# Nanobody variants against YycF

The target is the bacterial transcriptional regulatory protein YycF.

Target sequence: MAHILLIEDDPAVRDTFEIILNADGHNVTTAVDGRQGLALLRSTDVDLVLTDIIMPNCDGVEVIRELRKHADAPPVIAISGGARTSAANYLEVAKLLGAQQILSKPIGAMELLRSVADVLAAQPVK

Starting nanobody, numbered sequentially along the chain: DVQLVESGGGLVQAGGSLRVSCAASGRTSSIFEVGWFRQAPGKEREFVAAINWSGGSAYYADSVKGRFTISRDSAKNTVYLQMNSLKPEDTAVYYCAAVALVSTGGGSGRELVTYWGQGTQVTVSS

All structures and outcomes here are computed rather than measured, so real binding may differ.

## Variant 1

Problem: The template, meaning the best design so far, is initially the starting nanobody. Its Tyr59 in CDR2 lies against target Arg68 and Gly98 and hydrogen-bonds to the target backbone from Lys95 to Gly98. Its Ala98 in CDR3 grazes target Leu96. What does p.Tyr59Ser + p.Ala98Leu do?

Solution: The variant is predicted to bind far more weakly, with no reliable pose. Lost tyrosine contacts, crowding by leucine, or both could be responsible.

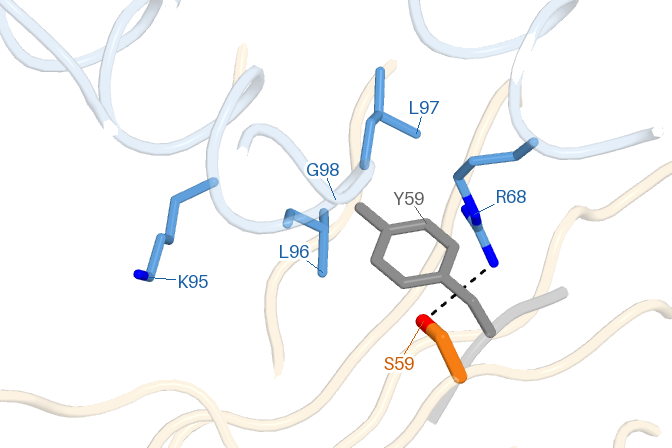
Binder p.Tyr59Ser near target Arg68 and Lys95 to Gly98, with the old side chain gray, the new one orange and target residues blue. Each close-up shows one of several predicted models, with close polar atoms joined by dashes; a bond that most other predictions lack is treated as absent in the text.

## Variant 2

Problem: Binder Thr114 in CDR3 only brushes target Thr85 and Val93. How does p.Thr114Met fare?

Solution: It is predicted to bind more tightly and becomes the template. Methionine rests on target Glu92, Val93 and Leu96, probably because its longer, nonpolar side chain covers a helix face that threonine hardly reaches.

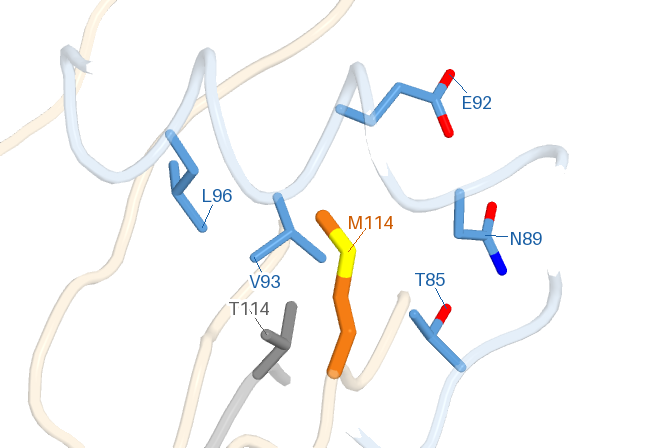
Binder p.Thr114Met near target Thr85, Glu92, Val93 and Leu96.

## Variant 3

Problem: Binder Met114 now covers target Glu92, Val93 and Leu96. What follows from p.Met114Leu?

Solution: Predicted binding is about the same, and methionine stays. Leucine contacts target Asn89 and Val93, while binder Arg45 loses its salt bridge to target Glu92 and binder Leu112 its backbone hydrogen bond to target Gly82. Either aliphatic side chain apparently serves.

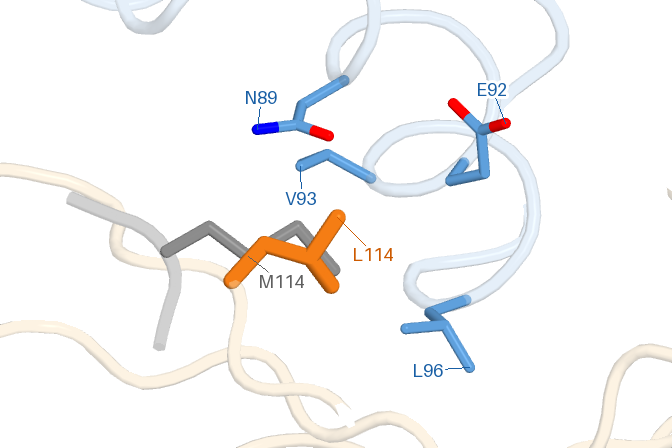
Binder p.Met114Leu near target Asn89, Glu92, Val93 and Leu96.

## Variant 4

Problem: Binder Ala98 scarcely reaches target Leu96. What is the effect of p.Ala98Ile?

Solution: The mutation is computed to be strongly unfavorable, leaving no trustworthy pose. The base of CDR3 probably lacks room for a bulky residue, which would also fit variant 1.

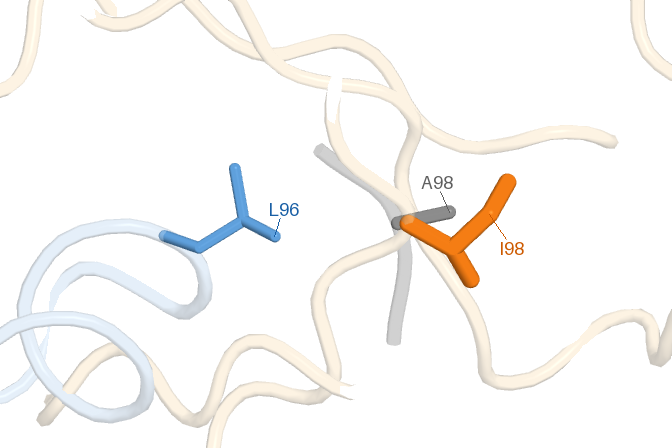
Binder p.Ala98Ile near target Leu96, overlaid on the template's pose.

## Variant 5

Problem: Binder Glu111 in CDR3 touches target Gly82 and forms a salt bridge with target Arg84. What happens with p.Glu111Tyr?

Solution: Much weaker binding is predicted, and the binder's placement is uncertain. A bulky, neutral ring cannot supply the charge pairing that likely holds this target loop.

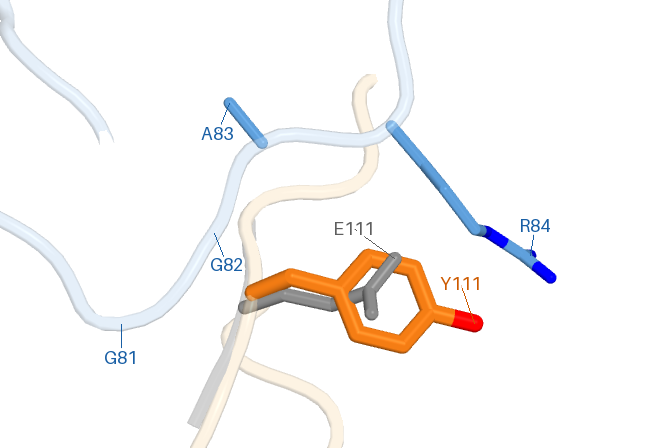
Binder p.Glu111Tyr near target Gly82 and Arg84, overlaid on the template's pose.

## Variant 6

Problem: Binder Glu33 in CDR1 leans on target Leu96 and Leu97. How does p.Glu33Asp compare?

Solution: It is computed to be neutral and is not kept. Aspartate forms a salt bridge with target Arg68, and binder Val99 gains contact with target Leu97. Binder Glu111 and Leu112 lose packing against target Arg84 and Ala83 respectively, perhaps offsetting those gains.

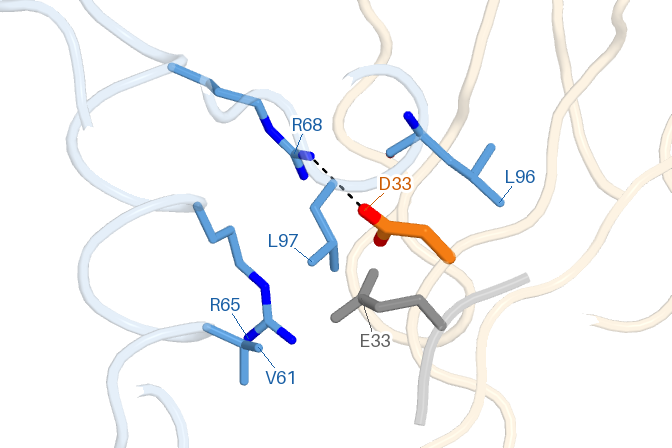
Binder p.Glu33Asp near target Arg68, Leu96 and Leu97.

## Variant 7

Problem: Binder Leu112 in CDR3 nestles among target Ile53, Ser80, Ala83 and Ile102, while binder Glu33 meets target Leu96 and Leu97. What does p.Glu33Thr + p.Leu112Met do?

Solution: Predicted binding hardly changes, so the template stands. Threonine retains both leucine contacts. Methionine trades target Ser80 for Val93 and preserves the backbone hydrogen bonds to target Gly82 and Arg84, apparently filling the same largely nonpolar pocket.

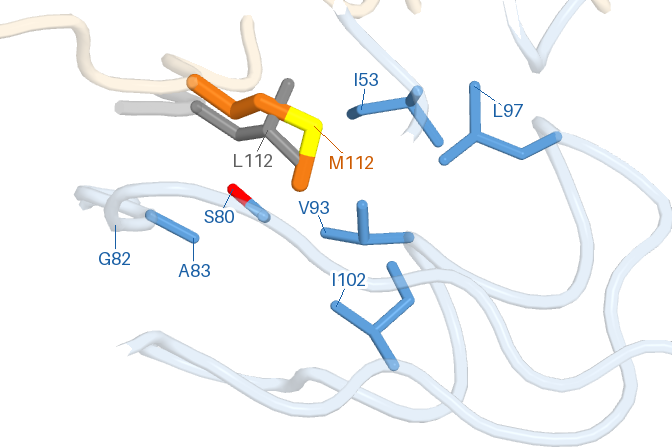
Binder p.Leu112Met near target Ile53, Ala83, Val93 and Ile102.

## Variant 8

Problem: With binder Glu33 still on the target leucines and binder Leu112 in its pocket, how does p.Glu33Gln + p.Leu112Gln fare?

Solution: The pair is computed to be highly unfavorable, and no dependable pose emerges. Burying a polar amide in the pocket is the likelier cause, since position 33 tolerates other residues, but neither mutation is tested alone.

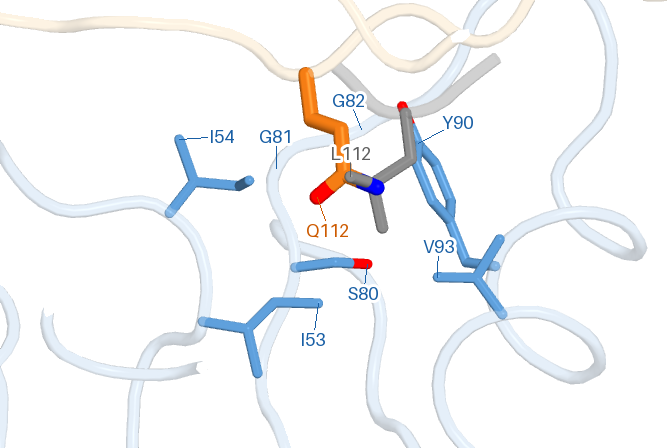
Binder p.Leu112Gln near target Ile53, Ser80 and Val93.

## Variant 9

Problem: Binder Arg110 in CDR3 lies along target Ile54. What comes of p.Arg110Leu?

Solution: The variant is predicted to bind about equally well, and arginine stays. Leucine also touches target Ile54, suggesting that nonpolar contact suffices here without a charge.

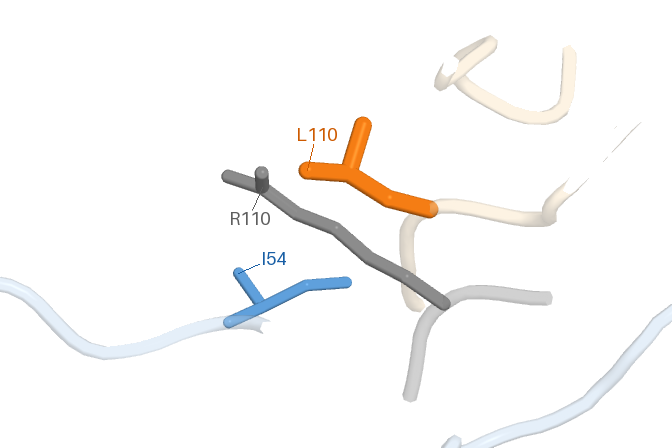
Binder p.Arg110Leu near target Ile54.

## Variant 10

Problem: Binder Leu112 contacts target Ile53, Ser80, Ala83 and Ile102. What is expected of p.Leu112Thr?

Solution: It is predicted to bind far more weakly, without a credible pose. Threonine is probably too short and polar for a pocket that accepts leucine or methionine.

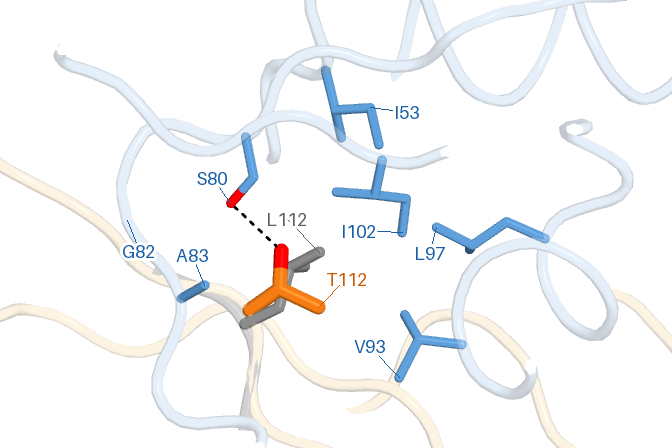
Binder p.Leu112Thr near target Ile53, Ser80, Ala83 and Ile102.

## Variant 11

Problem: Binder Ser57 in CDR2 sits against target Arg65. How does p.Ser57Tyr compare?

Solution: The mutation is computed to be very unfavorable. No pose is reliable enough to show why, though the ring may be too large to fit beside the target helix.

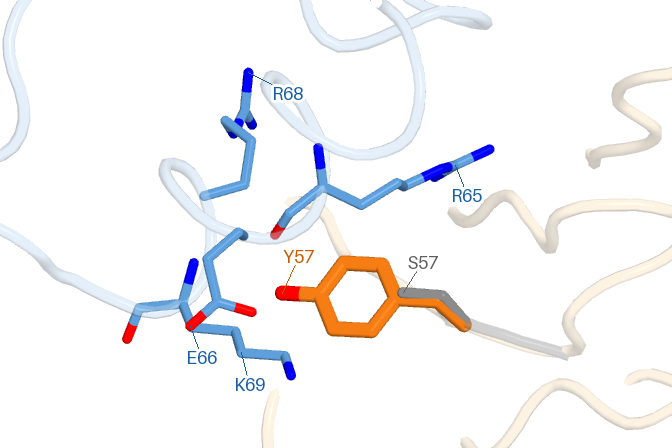
Binder p.Ser57Tyr near target Arg65 and Arg68, overlaid on the template's pose.

## Variant 12

Problem: Binder Ile51 in CDR2 makes no consistent contact with the target. What does p.Ile51Tyr do?

Solution: Computed binding is essentially unchanged, and isoleucine stays. Tyrosine likewise makes no lasting contact, which may explain the tolerance. Binder Phe32 gains packing against target Arg65, and binder Arg110 a salt bridge to target Asp59, without evident benefit.

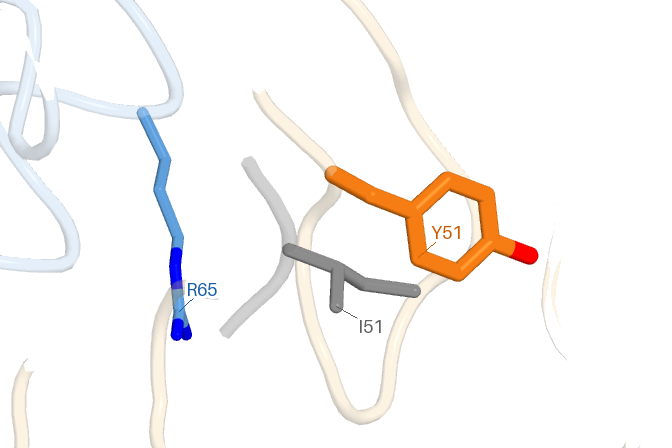
Binder p.Ile51Tyr with target Arg65.

## Variant 13

Problem: Binder Tyr59 touches target Arg68 and hydrogen-bonds to the backbone of target Lys95, Leu96 and Gly98. Binder Val99 in CDR3 meets target Leu96. What follows from p.Tyr59Met + p.Val99Phe?

Solution: Predicted binding is much weaker, with no settled pose. Methionine lacks tyrosine's hydroxyl, and phenylalanine may crowd the target helix. As in variant 1, the tyrosine's share of the loss cannot be separated out.

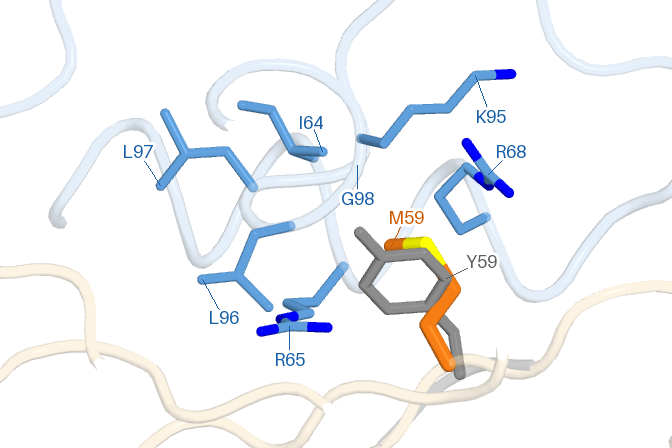
Binder p.Tyr59Met near target Arg68 and Lys95 to Gly98, overlaid on the template's pose.

## Variant 14

Problem: Binder Asn52 in CDR2 lightly touches target Val61 and Arg65. What happens with p.Asn52Trp?

Solution: It is computed to be strongly unfavorable, and the binder cannot be placed with confidence. The large indole probably finds too little space against this helix.

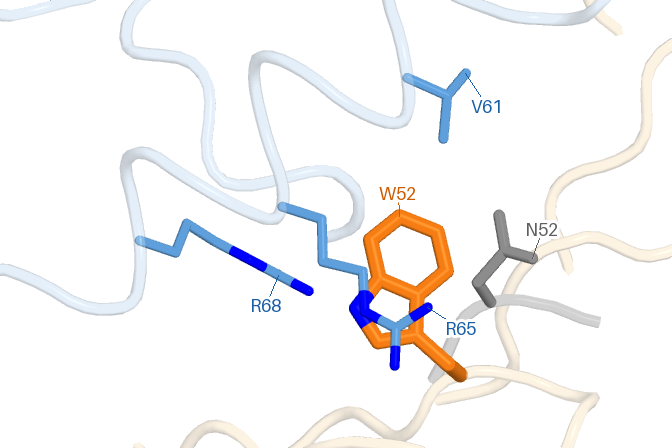
Binder p.Asn52Trp near target Val61, Arg65 and Arg68.

## Variant 15

Problem: Binder Ala58 in CDR2 has no stable target contact, whereas binder Met114 covers target Glu92, Val93 and Leu96. How does p.Ala58Asp + p.Met114Lys fare?

Solution: The variant is predicted to bind far more weakly and lacks a convincing pose. Lysine may bring a charge onto a nonpolar patch, but aspartate could also disturb CDR2.

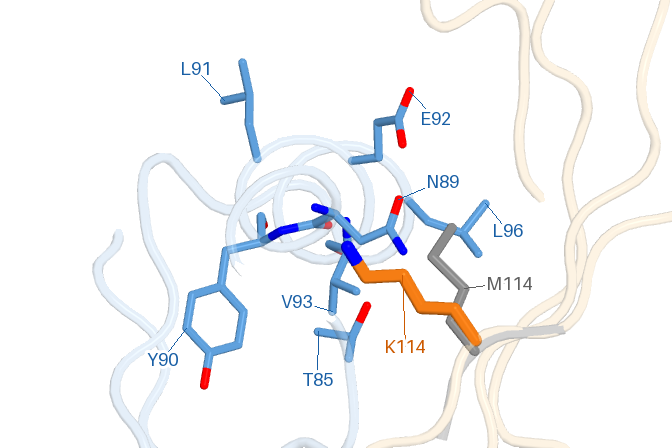
Binder p.Met114Lys near target Glu92, Val93 and Leu96, overlaid on the template's pose.

## Variant 16

Problem: Binder Asn52 still skims target Val61 and Arg65. What is the effect of p.Asn52Ala?

Solution: The mutation is computed to be favorable and joins Met114 in the template. Alanine fits against target Arg65, which also gains a hydrogen bond with the backbone of binder Phe32. A small side chain plausibly lets the arginine settle closer, consistent with the tryptophan result.

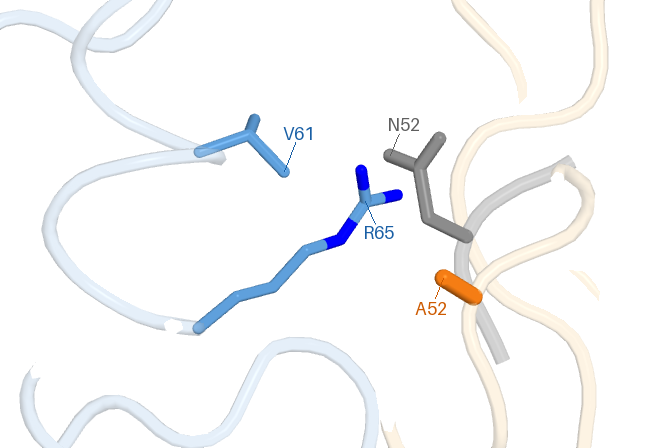
Binder p.Asn52Ala near target Val61 and Arg65.

## Variant 17

Problem: In this template, binder Met114 again rests on target Glu92, Val93 and Leu96. What does p.Met114Tyr do?

Solution: Far weaker binding is predicted. The nanobody adopts a different pose, where tyrosine merely grazes target Met110 and Leu113. The original site seems to accommodate aliphatic chains better than a rigid ring.

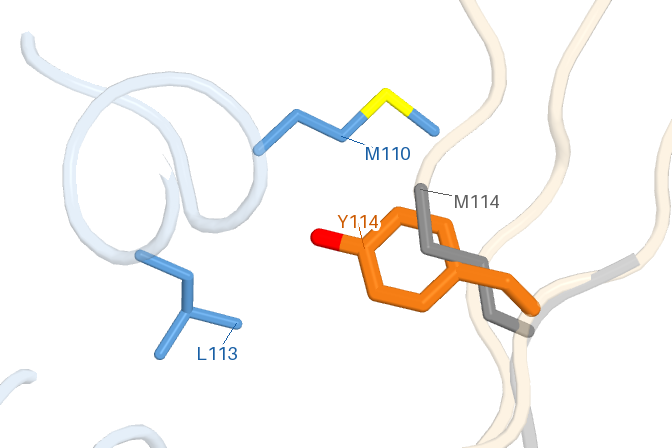
Binder p.Met114Tyr near target Met110 and Leu113, with the template overlaid on the variant's pose.

## Variant 18

Problem: Binder Phe32 in CDR1 contacts target Cys58 and Val61, and its backbone hydrogen-bonds to target Arg65. Binder Leu101 in CDR3 presses on target Ile54. How does p.Phe32Leu + p.Leu101Ala compare?

Solution: It is predicted to bind more tightly and becomes the template. Leucine keeps only the hydrogen bond, and alanine hardly reaches target Ile54, but binder Glu33 and Val99 gain packing against target Leu96 and Leu97 respectively. Less bulk may let the loops seat better, though neither mutation can be credited alone.

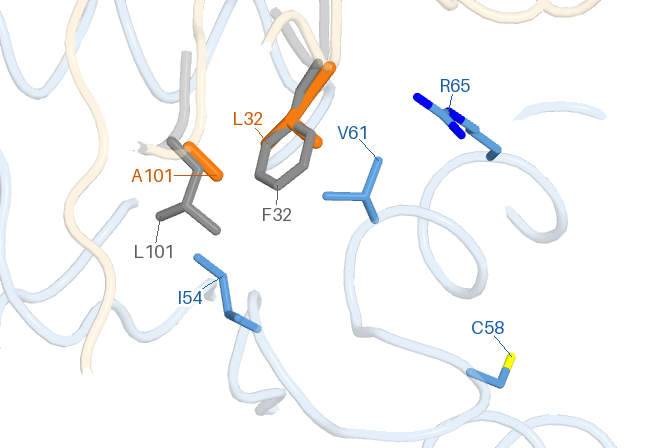
Binder p.Phe32Leu + p.Leu101Ala near target Ile54, Cys58, Val61 and Arg65.

## The resulting design

The best design overall carries p.Phe32Leu + p.Asn52Ala + p.Leu101Ala + p.Thr114Met. It is predicted to bind far more tightly than the start, with moderate confidence in the modelled interface.

Final sequence: DVQLVESGGGLVQAGGSLRVSCAASGRTSSILEVGWFRQAPGKEREFVAAIAWSGGSAYYADSVKGRFTISRDSAKNTVYLQMNSLKPEDTAVYYCAAVAAVSTGGGSGRELVMYWGQGTQVTVSS

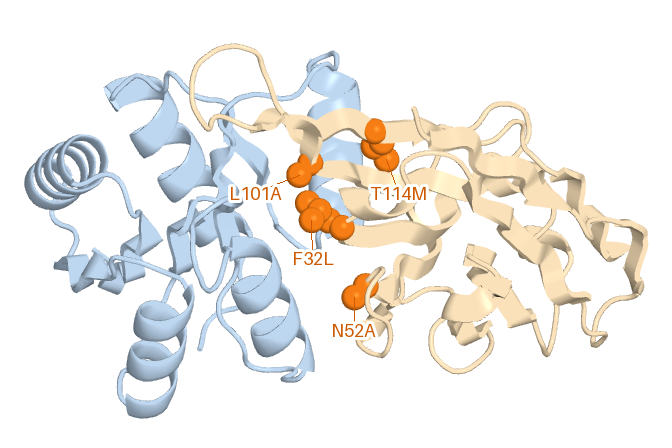
The final complex, with the target pale blue, the binder pale orange and side chains that differ from the start as orange spheres.

## What YycF wants from a binder

The predictions favor methionine or leucine at two binder positions: 114, on the target helix around Val93, and 112, in the pocket by target Ile53 and Ala83. They also favor binder Glu111 paired with target Arg84, small residues at binder positions 52 and 57 facing target Arg65, and binder Leu32 together with Ala101.

Binder Tyr59 appears to anchor the target backbone, although it is never changed alone. Framework Phe37, Arg45, Phe47 and Trp116 of the binder contact the helix bearing target Glu92 and Leu96, but go untested. Binder positions 33, 51 and 110 allow some variation.

The predictions argue against bulky replacements at binder positions 52, 57 and 98, tyrosine at 111 or 114, and a short polar residue at 112. Paired mutations also cast doubt on glutamine at 112 and lysine at 114.